# Side-chain swaps in a nanobody against an Algiphilus DUF2505 domain-containing protein

Target, the DUF2505 domain-containing protein: MKHSMQSRYPASKAVVLRMFADRAFHERKLTHMGIESFEVLEHSAEDGRFRIKVARDVPVNLPGLKKASGSSRVVHTEDWDLEAGTAAISAEPKGMPLEMWCDARIVDDGDDACVVHYDWEIKASVPVVGRKLEKFVASDMESRAADEVKAGCRFLDDYR

Starting nanobody, numbered sequentially along the chain: QVQLQESGGGLVQAGGSLRLSCAASGTISDVLLTGWYRQAPGKERELVAGIFTNGNTNYADSVKGRFTISRDNAKNTVYLQMNSLKPEDTAVYYCAVVRFDEEDDTGLIVYWGQGTQVTVSS

Computed backbone of the complex, before any changes:
């Protein structure tokens, strides 16, 4: 299933890329969003490329349940070409029959703003209900998008 | 209408083993996963182990390597083999079936069993 999303930031492409290419930003954003359990597995910043791989526990939204640890562990990877302003992103929900990957690009929107375009592909390997799972995941991603942008914006001034 | 019946709970010494069973009566369409949850006194209910309809399994970190979930499709039964039990595993264990809502493609419905007590003494 293909699913496109856009996130607008009130800063230039250059400012937002500096923020995305800072390991401390990724850690602070997770903490601000209330994600208490995470681990940076890989990190590099060389020759105009920034790569980060983070394992994190993401809450599962089931009727009548609060967050359950361990069942929502997601390994998230971003690999940015900082000159191009493009990235390959992947998400691997551990133990779930899902593959998720994304091509991202940042485009200036005037002098003081930019838009990040996310072109996701979501593949569920579950018979009968695979399309429903893909739609559920896409809907869940949409429901979190505004809060994720707000969390990013809380630190944005540090990169101006 | 689906009913879930857990069995196999009880009192066991630390280091011991138990096998929980969950039998489902009736037919459930659009099942995503079947699993085991637990709730200790004064704590929130948490996922212990789940098995997706494709056979993929998922475990809480606190039970990995000690607990094994399995399914017998012919008996419509899901099992939780619990080895190397610790006092911290003491809880009411609930069987659950998670399915998609027929009217809302992104909605989930959870069917719960009544629960079975597991008590691990030190």
């Amino acid at each position: 299933m293909k699913h496109s999303m856009q996130s607008r930031y009130p800063a230039s492409k250059a400012v937002v890329l500096r923020m995305f290419a800072d390991r401390a930003f990724h850690e602070r954003k997770l903490t601000h969003m209330g994600i208490e359990s995470f681990e940076v597995l890989e990190h590099s910043a060389e020759d105009g490329r920034f790569r980060i791989k983070v394992a994190r526990d993401v809450p599962v939204n089931l009727p009548g349940l609060k967050k359950a640890s361990g069942s929502s562990r997601v390994v998230h990877t971003e690999d940015w070409d900082l000159e191009a302003g493009t990235a390959a992103i992947s998400a691997e929900p551990k133990g779930m029959p899902l593959e998720m990957w994304c091509d991202a690009r940042i485009v200036d929107d005037g002098d003081d703003a930019c838009v990040v375009h996310y072109d996701w592909e979501i593949k569920a390997s579950v018979p009968v209900v695979g399309r429903k799972l893909e739609k559920f995941v896409a809907s869940d991603m949409e429901s979190r998008a505004a809060d994720e942008v707000k969390a990013g914006c809380r630190f944005l001034d540090d990169y101006r | 209408q689906v009913q879930l019946q857990e069995s196999g709970g009880g009192l066991v010494q630390a280091g011991g083993s138990l096998r929980l069973s969950c039998a489902a009566s009736g037919t459930i369409s659009d099942v995503l996963l079947t699993g085991w949850y637990r709730q200790a006194p004064g704590k929130e209910r948490e996922l212990v182990a789940g098995i997706f309809t494709n056979g993929n399994t998922n475990y809480a970190d606190s039970v990995k390597g000690r607990f094994t979930i399995s399914r017998d499709n012919a008996k419509n039964t899901v099992y939780l083999q619990m080895n190397s039990l610790k006092p911290e595993d003491t809880a009411v264990y609930y069987c659950a079936v998670v399915r998609f809502d027929e009217e809302d493609d992104t909605g989930l419905i959870v069917y719960w069993g009544q629960g079975t007590q597991v008590t691990v003494s030190s």

All structures and effects on binding described here were computed rather than measured.

## The CDR loops and the target's prolines

The predicted affinity of the F52V+T57S variant seemed about the same as that of the starting design, which remained the current lead. In CDR2, F52 had packed against target M96 and P97, whereas the smaller valine reached only M96. S57 gave up a marginal contact with target G95. Elsewhere, binder N54 lost a hydrogen bond to the target S125 backbone, perhaps offset by new CDR3 packing against target P63 and K135.

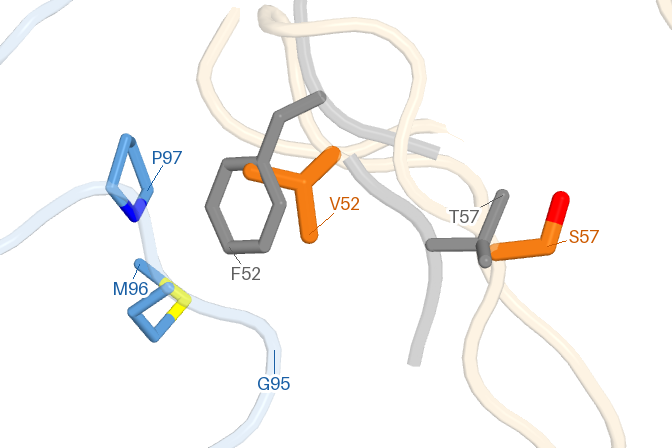
F52V+T57S beside target G95, M96 and P97, with old side chains in gray, new ones in orange and target residues in blue. The close-ups each come from a single predicted structure, whose polar contacts are dashed; the text counts only contacts that most of the models share.

Checked in silico, D30N+N56L looked like an upgrade and became the current lead. N56 had only grazed target G95, M96 and P97, while leucine packed against this largely nonpolar stretch. In CDR1, N30 stayed against target V129 but lost the aspartate's salt bridge to target K132, which paired with binder D105 instead. The leucine's packing was a plausible source of the gain, but neither swap was tested alone.

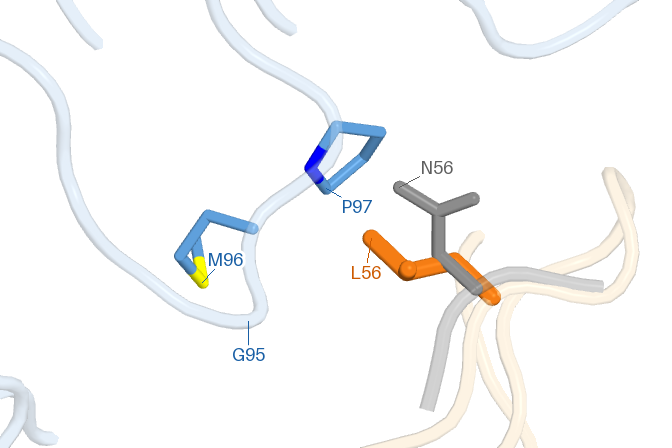
N56L with target G95, M96 and P97.

The L108P variant outperformed the current lead in predicted binding and was carried forward. In CDR3, proline kept the leucine's contacts with target P63 and F136 and added target L62, while binder L32 gained target V126 and V129. The rigid, nonpolar ring may have held CDR3 in a shape suited to this hydrophobic surface.

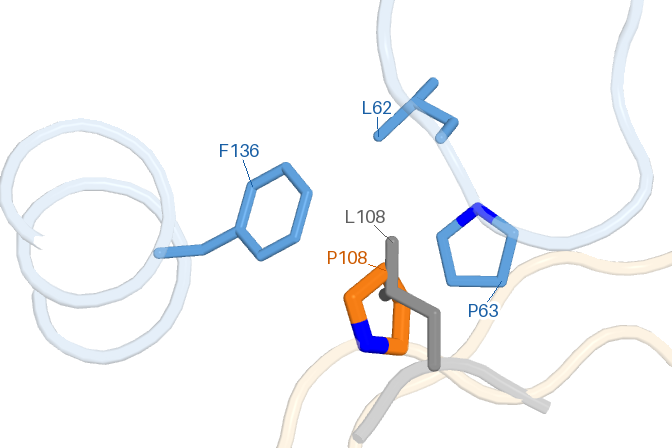
L108P with target L62, P63 and F136.

With F52I, computed affinity was diminished versus the current lead. Isoleucine still met target M96 and P97, but binder L56 lost its contact with target G95. Since valine had been tolerated at position 52 in a variant that still carried N56, the aromatic ring may have mattered more once it had L56 to support.

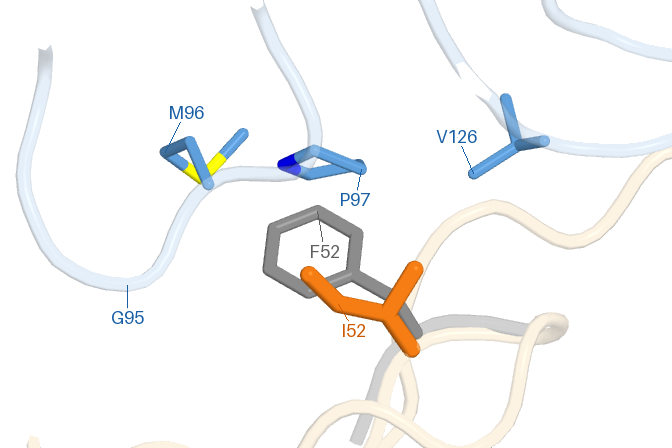
F52I with target G95, M96, P97 and V126.

## CDR3 at the target's P63 loop and K132 helix

Modelled affinity after V98Y+V110A stood about level with that of the current lead, and the swaps were not kept. Binder V98 had made no stable target contact, whereas tyrosine reached target P63 and G64. Shortening binder V110 to alanine removed its own packing against P63, so a gain and a loss on the same loop may have cancelled.

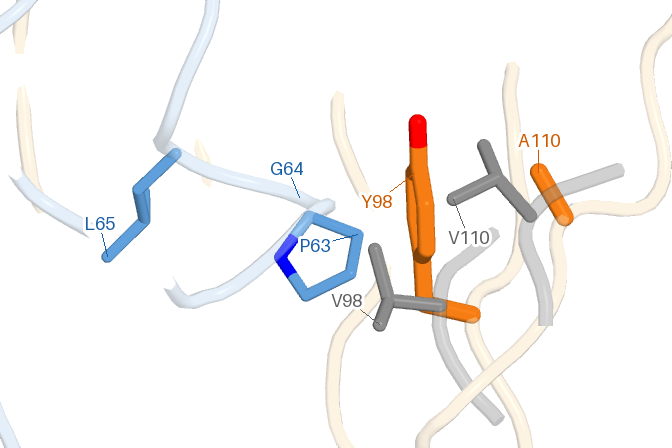
V98Y+V110A with target P63, G64 and L65.

For F100I, the predicted binding verdict was strongly unfavorable. F100 had lain against target V129, K132 and L133, where a loop meets a helix. Isoleucine kept V129 and K132 but traded L133 for F136. Binder D101 also lost its backbone hydrogen bond to target K132, although binder N54 gained a bond to target S125. The flat ring probably fitted this junction, and positioned the adjoining backbone, better than a branched side chain could.

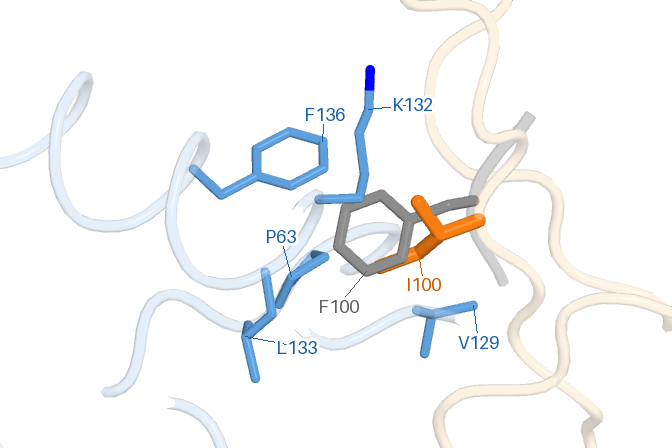
F100I with target P63, V129, K132, L133 and F136.

## CDR1, CDR2 and the target's hydrophobic surfaces

The L32V variant's computed affinity appeared far lower than that of the current lead. Binder L32 had spanned target V126, V129 and L133, while valine, one carbon shorter, retained only V129. A new contact between binder L47 and target L62 evidently did not compensate. This suggested that position 32 needed reach as well as hydrophobicity.

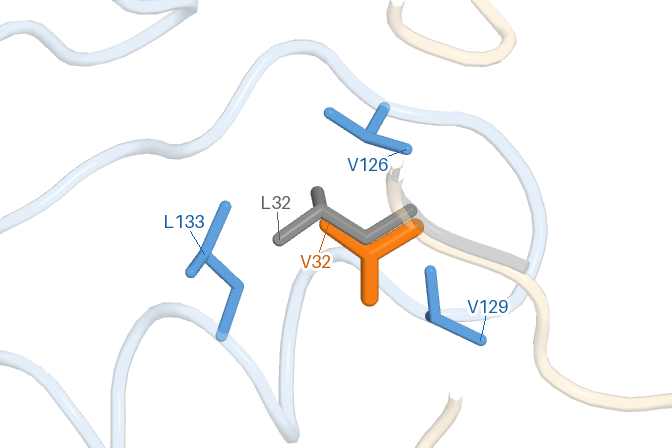
L32V with target V126, V129 and L133.

Assessed in silico, L32F+T53F looked like a large downgrade. In the current lead, L32 sat against target V126, V129 and L133, and T53 lightly brushed target V126 and P127. The variant could not be placed reliably on the target, so its contacts were unknown. Added rings near target V126 might have crowded the site, but neither swap could be blamed individually.

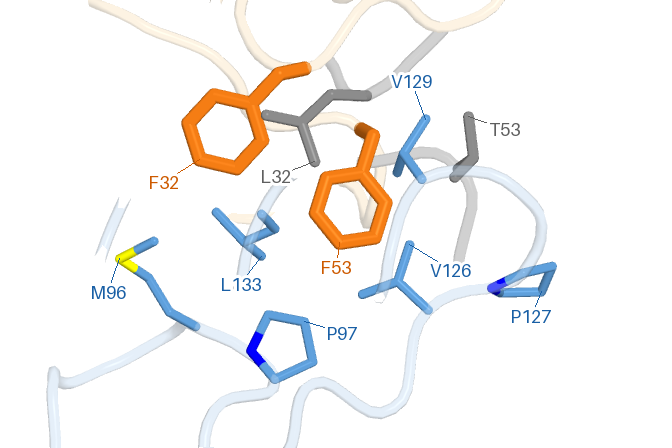
L32F+T53F with target M96, P97, V126, P127, V129 and L133.

The L33V variant roughly matched the current lead in predicted binding and was not adopted. Leucine had only skimmed target L65, whereas valine packed against target L62. Binder Y37 and L47 also gained target L62, and binder L32 gained target P63, yet the added contacts brought no clear benefit.

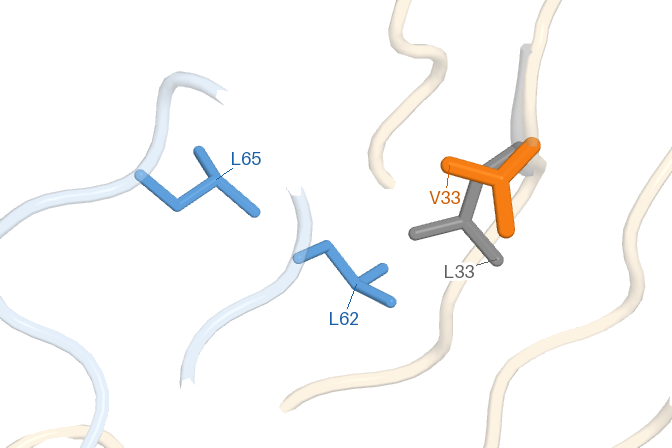
L33V with target L62 and L65.

With L32D+P108T, modelled affinity was greatly diminished versus the current lead. No trustworthy binding geometry emerged for this variant. The swaps put a charge where L32 had met target V126, V129 and L133, and a hydroxyl where P108 had met target L62, P63 and F136. Polar groups are costly to bury against nonpolar surfaces, so either swap or both could have been responsible.

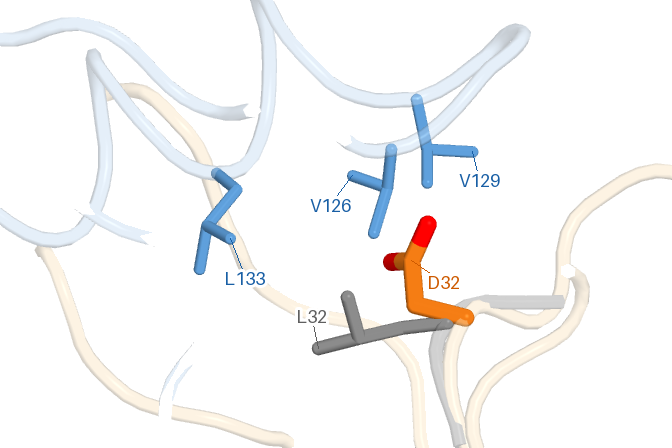
L32D, with the variant laid onto the earlier design's pose, beside target V126, V129 and L133.

Predicted affinity after F52V+L56V stood below that of the current lead. Binder F52 and L56 had together covered target G95, M96 and P97. V52 retained only P97 and V56 only G95, leaving neither against M96. The binder also shifted, and its L32 lost target V126. The valines were probably too short, as a pair, to cover the methionine.

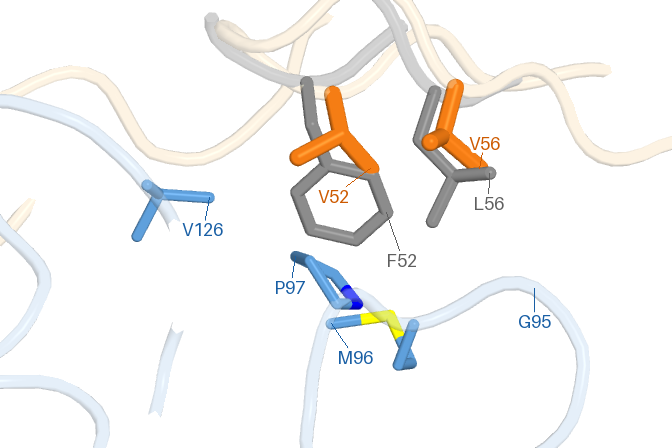
F52V+L56V with target G95, M96, P97 and V126.

## The flanks of CDR3

For I109Y, the computed binding verdict was favorable, and the variant became the current lead. Neither isoleucine nor tyrosine made a persistent contact with the target, so the contacts did not explain the gain. An indirect effect on the conformation of CDR3 was one possibility.

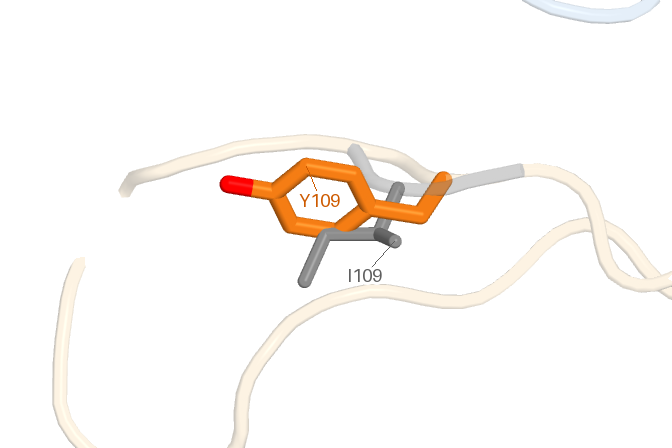
I109Y, with no target residue close enough to be drawn.

The V98I variant's predicted affinity seemed lower than that of the current lead. Both side chains made only glancing contact with target P63 and G64. The extra carbon thus added no packing, and the contacts offered no reason for the decline.

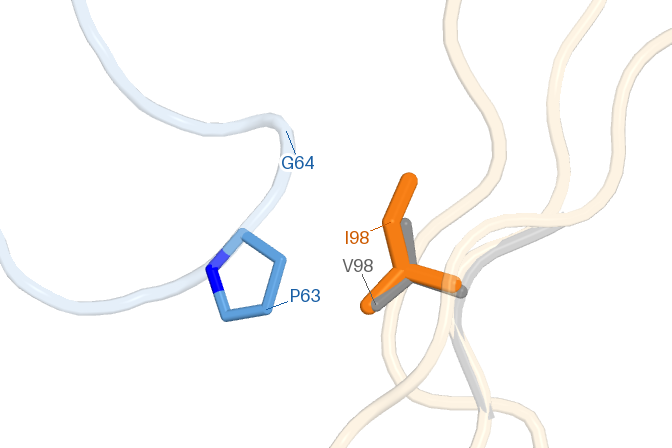
V98I with target P63 and G64.

## CDR1 and CDR2 against the target's loops

Checked in silico, L33F looked about neutral, and the current lead stayed. Phenylalanine packed against target L65, as leucine did in this background. Binder N58 gained a contact with target G95, while binder E46 lost one with target A68. Together with L33V, this suggested that position 33 accepted hydrophobic side chains of quite different sizes.

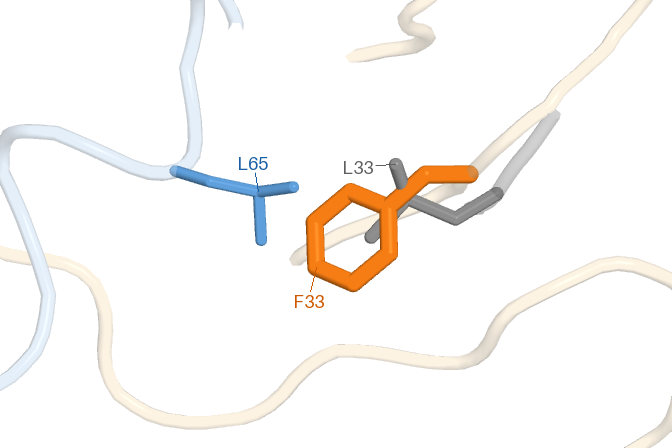
L33F with target L65.

The N30I variant underperformed the current lead in modelled binding. Isoleucine rested against target V129, as asparagine had, so its greater hydrophobicity brought no new partner. Binder D105 gained packing with target K135 and binder E46 lost target A68, but these changes did not clearly account for the result.

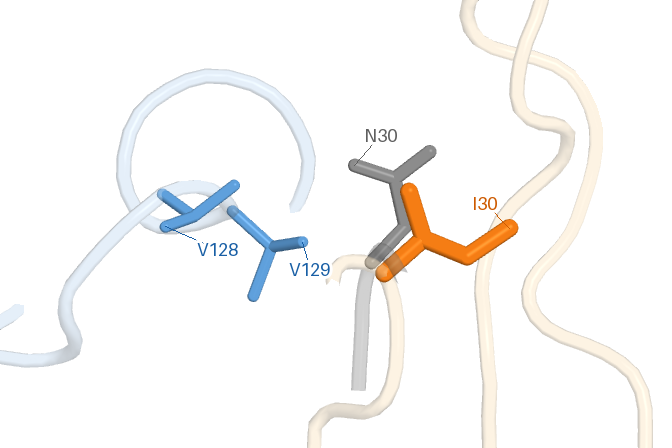
N30I with target V128 and V129.

With L56F, predicted affinity was diminished versus the current lead. The ring met target G95, M96 and P97, just as leucine had, and binder N58 gained target G95. No lost contact explained the decline, though leucine's smaller, more flexible side chain may have followed this loop more closely.

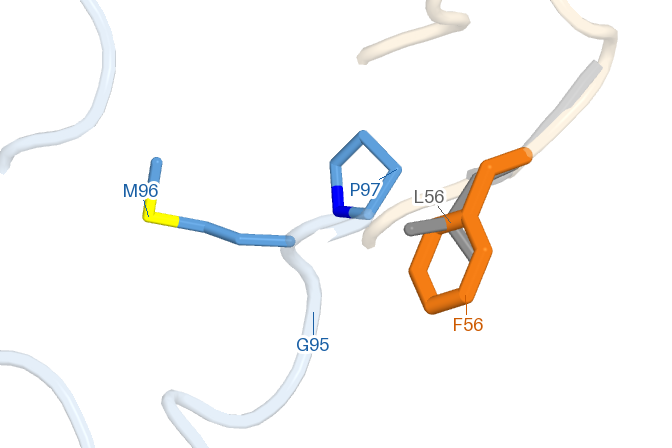
L56F with target G95, M96 and P97.

## The whole interface

The best design carried D30N+N56L+L108P+I109Y. It was predicted to bind far better than the starting nanobody, and its interface was modelled with confidence.

Final sequence: QVQLQESGGGLVQAGGSLRLSCAASGTISNVLLTGWYRQAPGKERELVAGIFTNGLTNYADSVKGRFTISRDNAKNTVYLQMNSLKPEDTAVYYCAVVRFDEEDDTGPYVYWGQGTQVTVSS

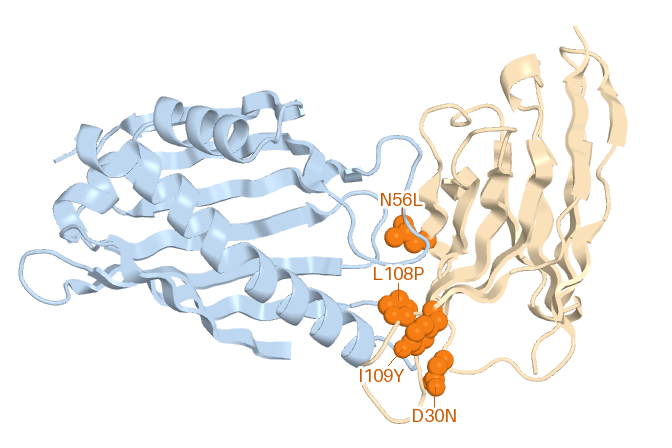
The whole final complex, with the target in pale blue, the binder in pale orange and side chains that differ from the start as orange spheres.

The predictions favored closely fitted hydrophobic side chains on the target's nonpolar patches. Leucine at binder position 32 and phenylalanine at 100 covered the surface around target V129 and L133, and even a hydrophobic replacement at either was very costly. Phenylalanine at 52 with leucine at 56 suited the target's G95–P97 loop, and proline at 108 suited target L62, P63 and F136. Polar contacts accompanied this packing in the final model: binder N54 bonded to target S125, the binder D101 and D104 backbones to target K132, and binder D105 formed a salt bridge with target K135. None of those binder residues was varied.

The predictions also preferred tyrosine to isoleucine at binder position 109, for unclear reasons, and tolerated valine, leucine or phenylalanine at 33. They argued against shortening L32, shrinking 52 and 56 together, enlarging L56 to phenylalanine, and placing isoleucine at 30, 52, 98 or 100. Paired aromatic swaps at 32 and 53 and paired polar swaps at 32 and 108 were strongly disfavored. Overall, the modelled target rewarded side chains of suitable length and shape more than added bulk or hydrophobicity.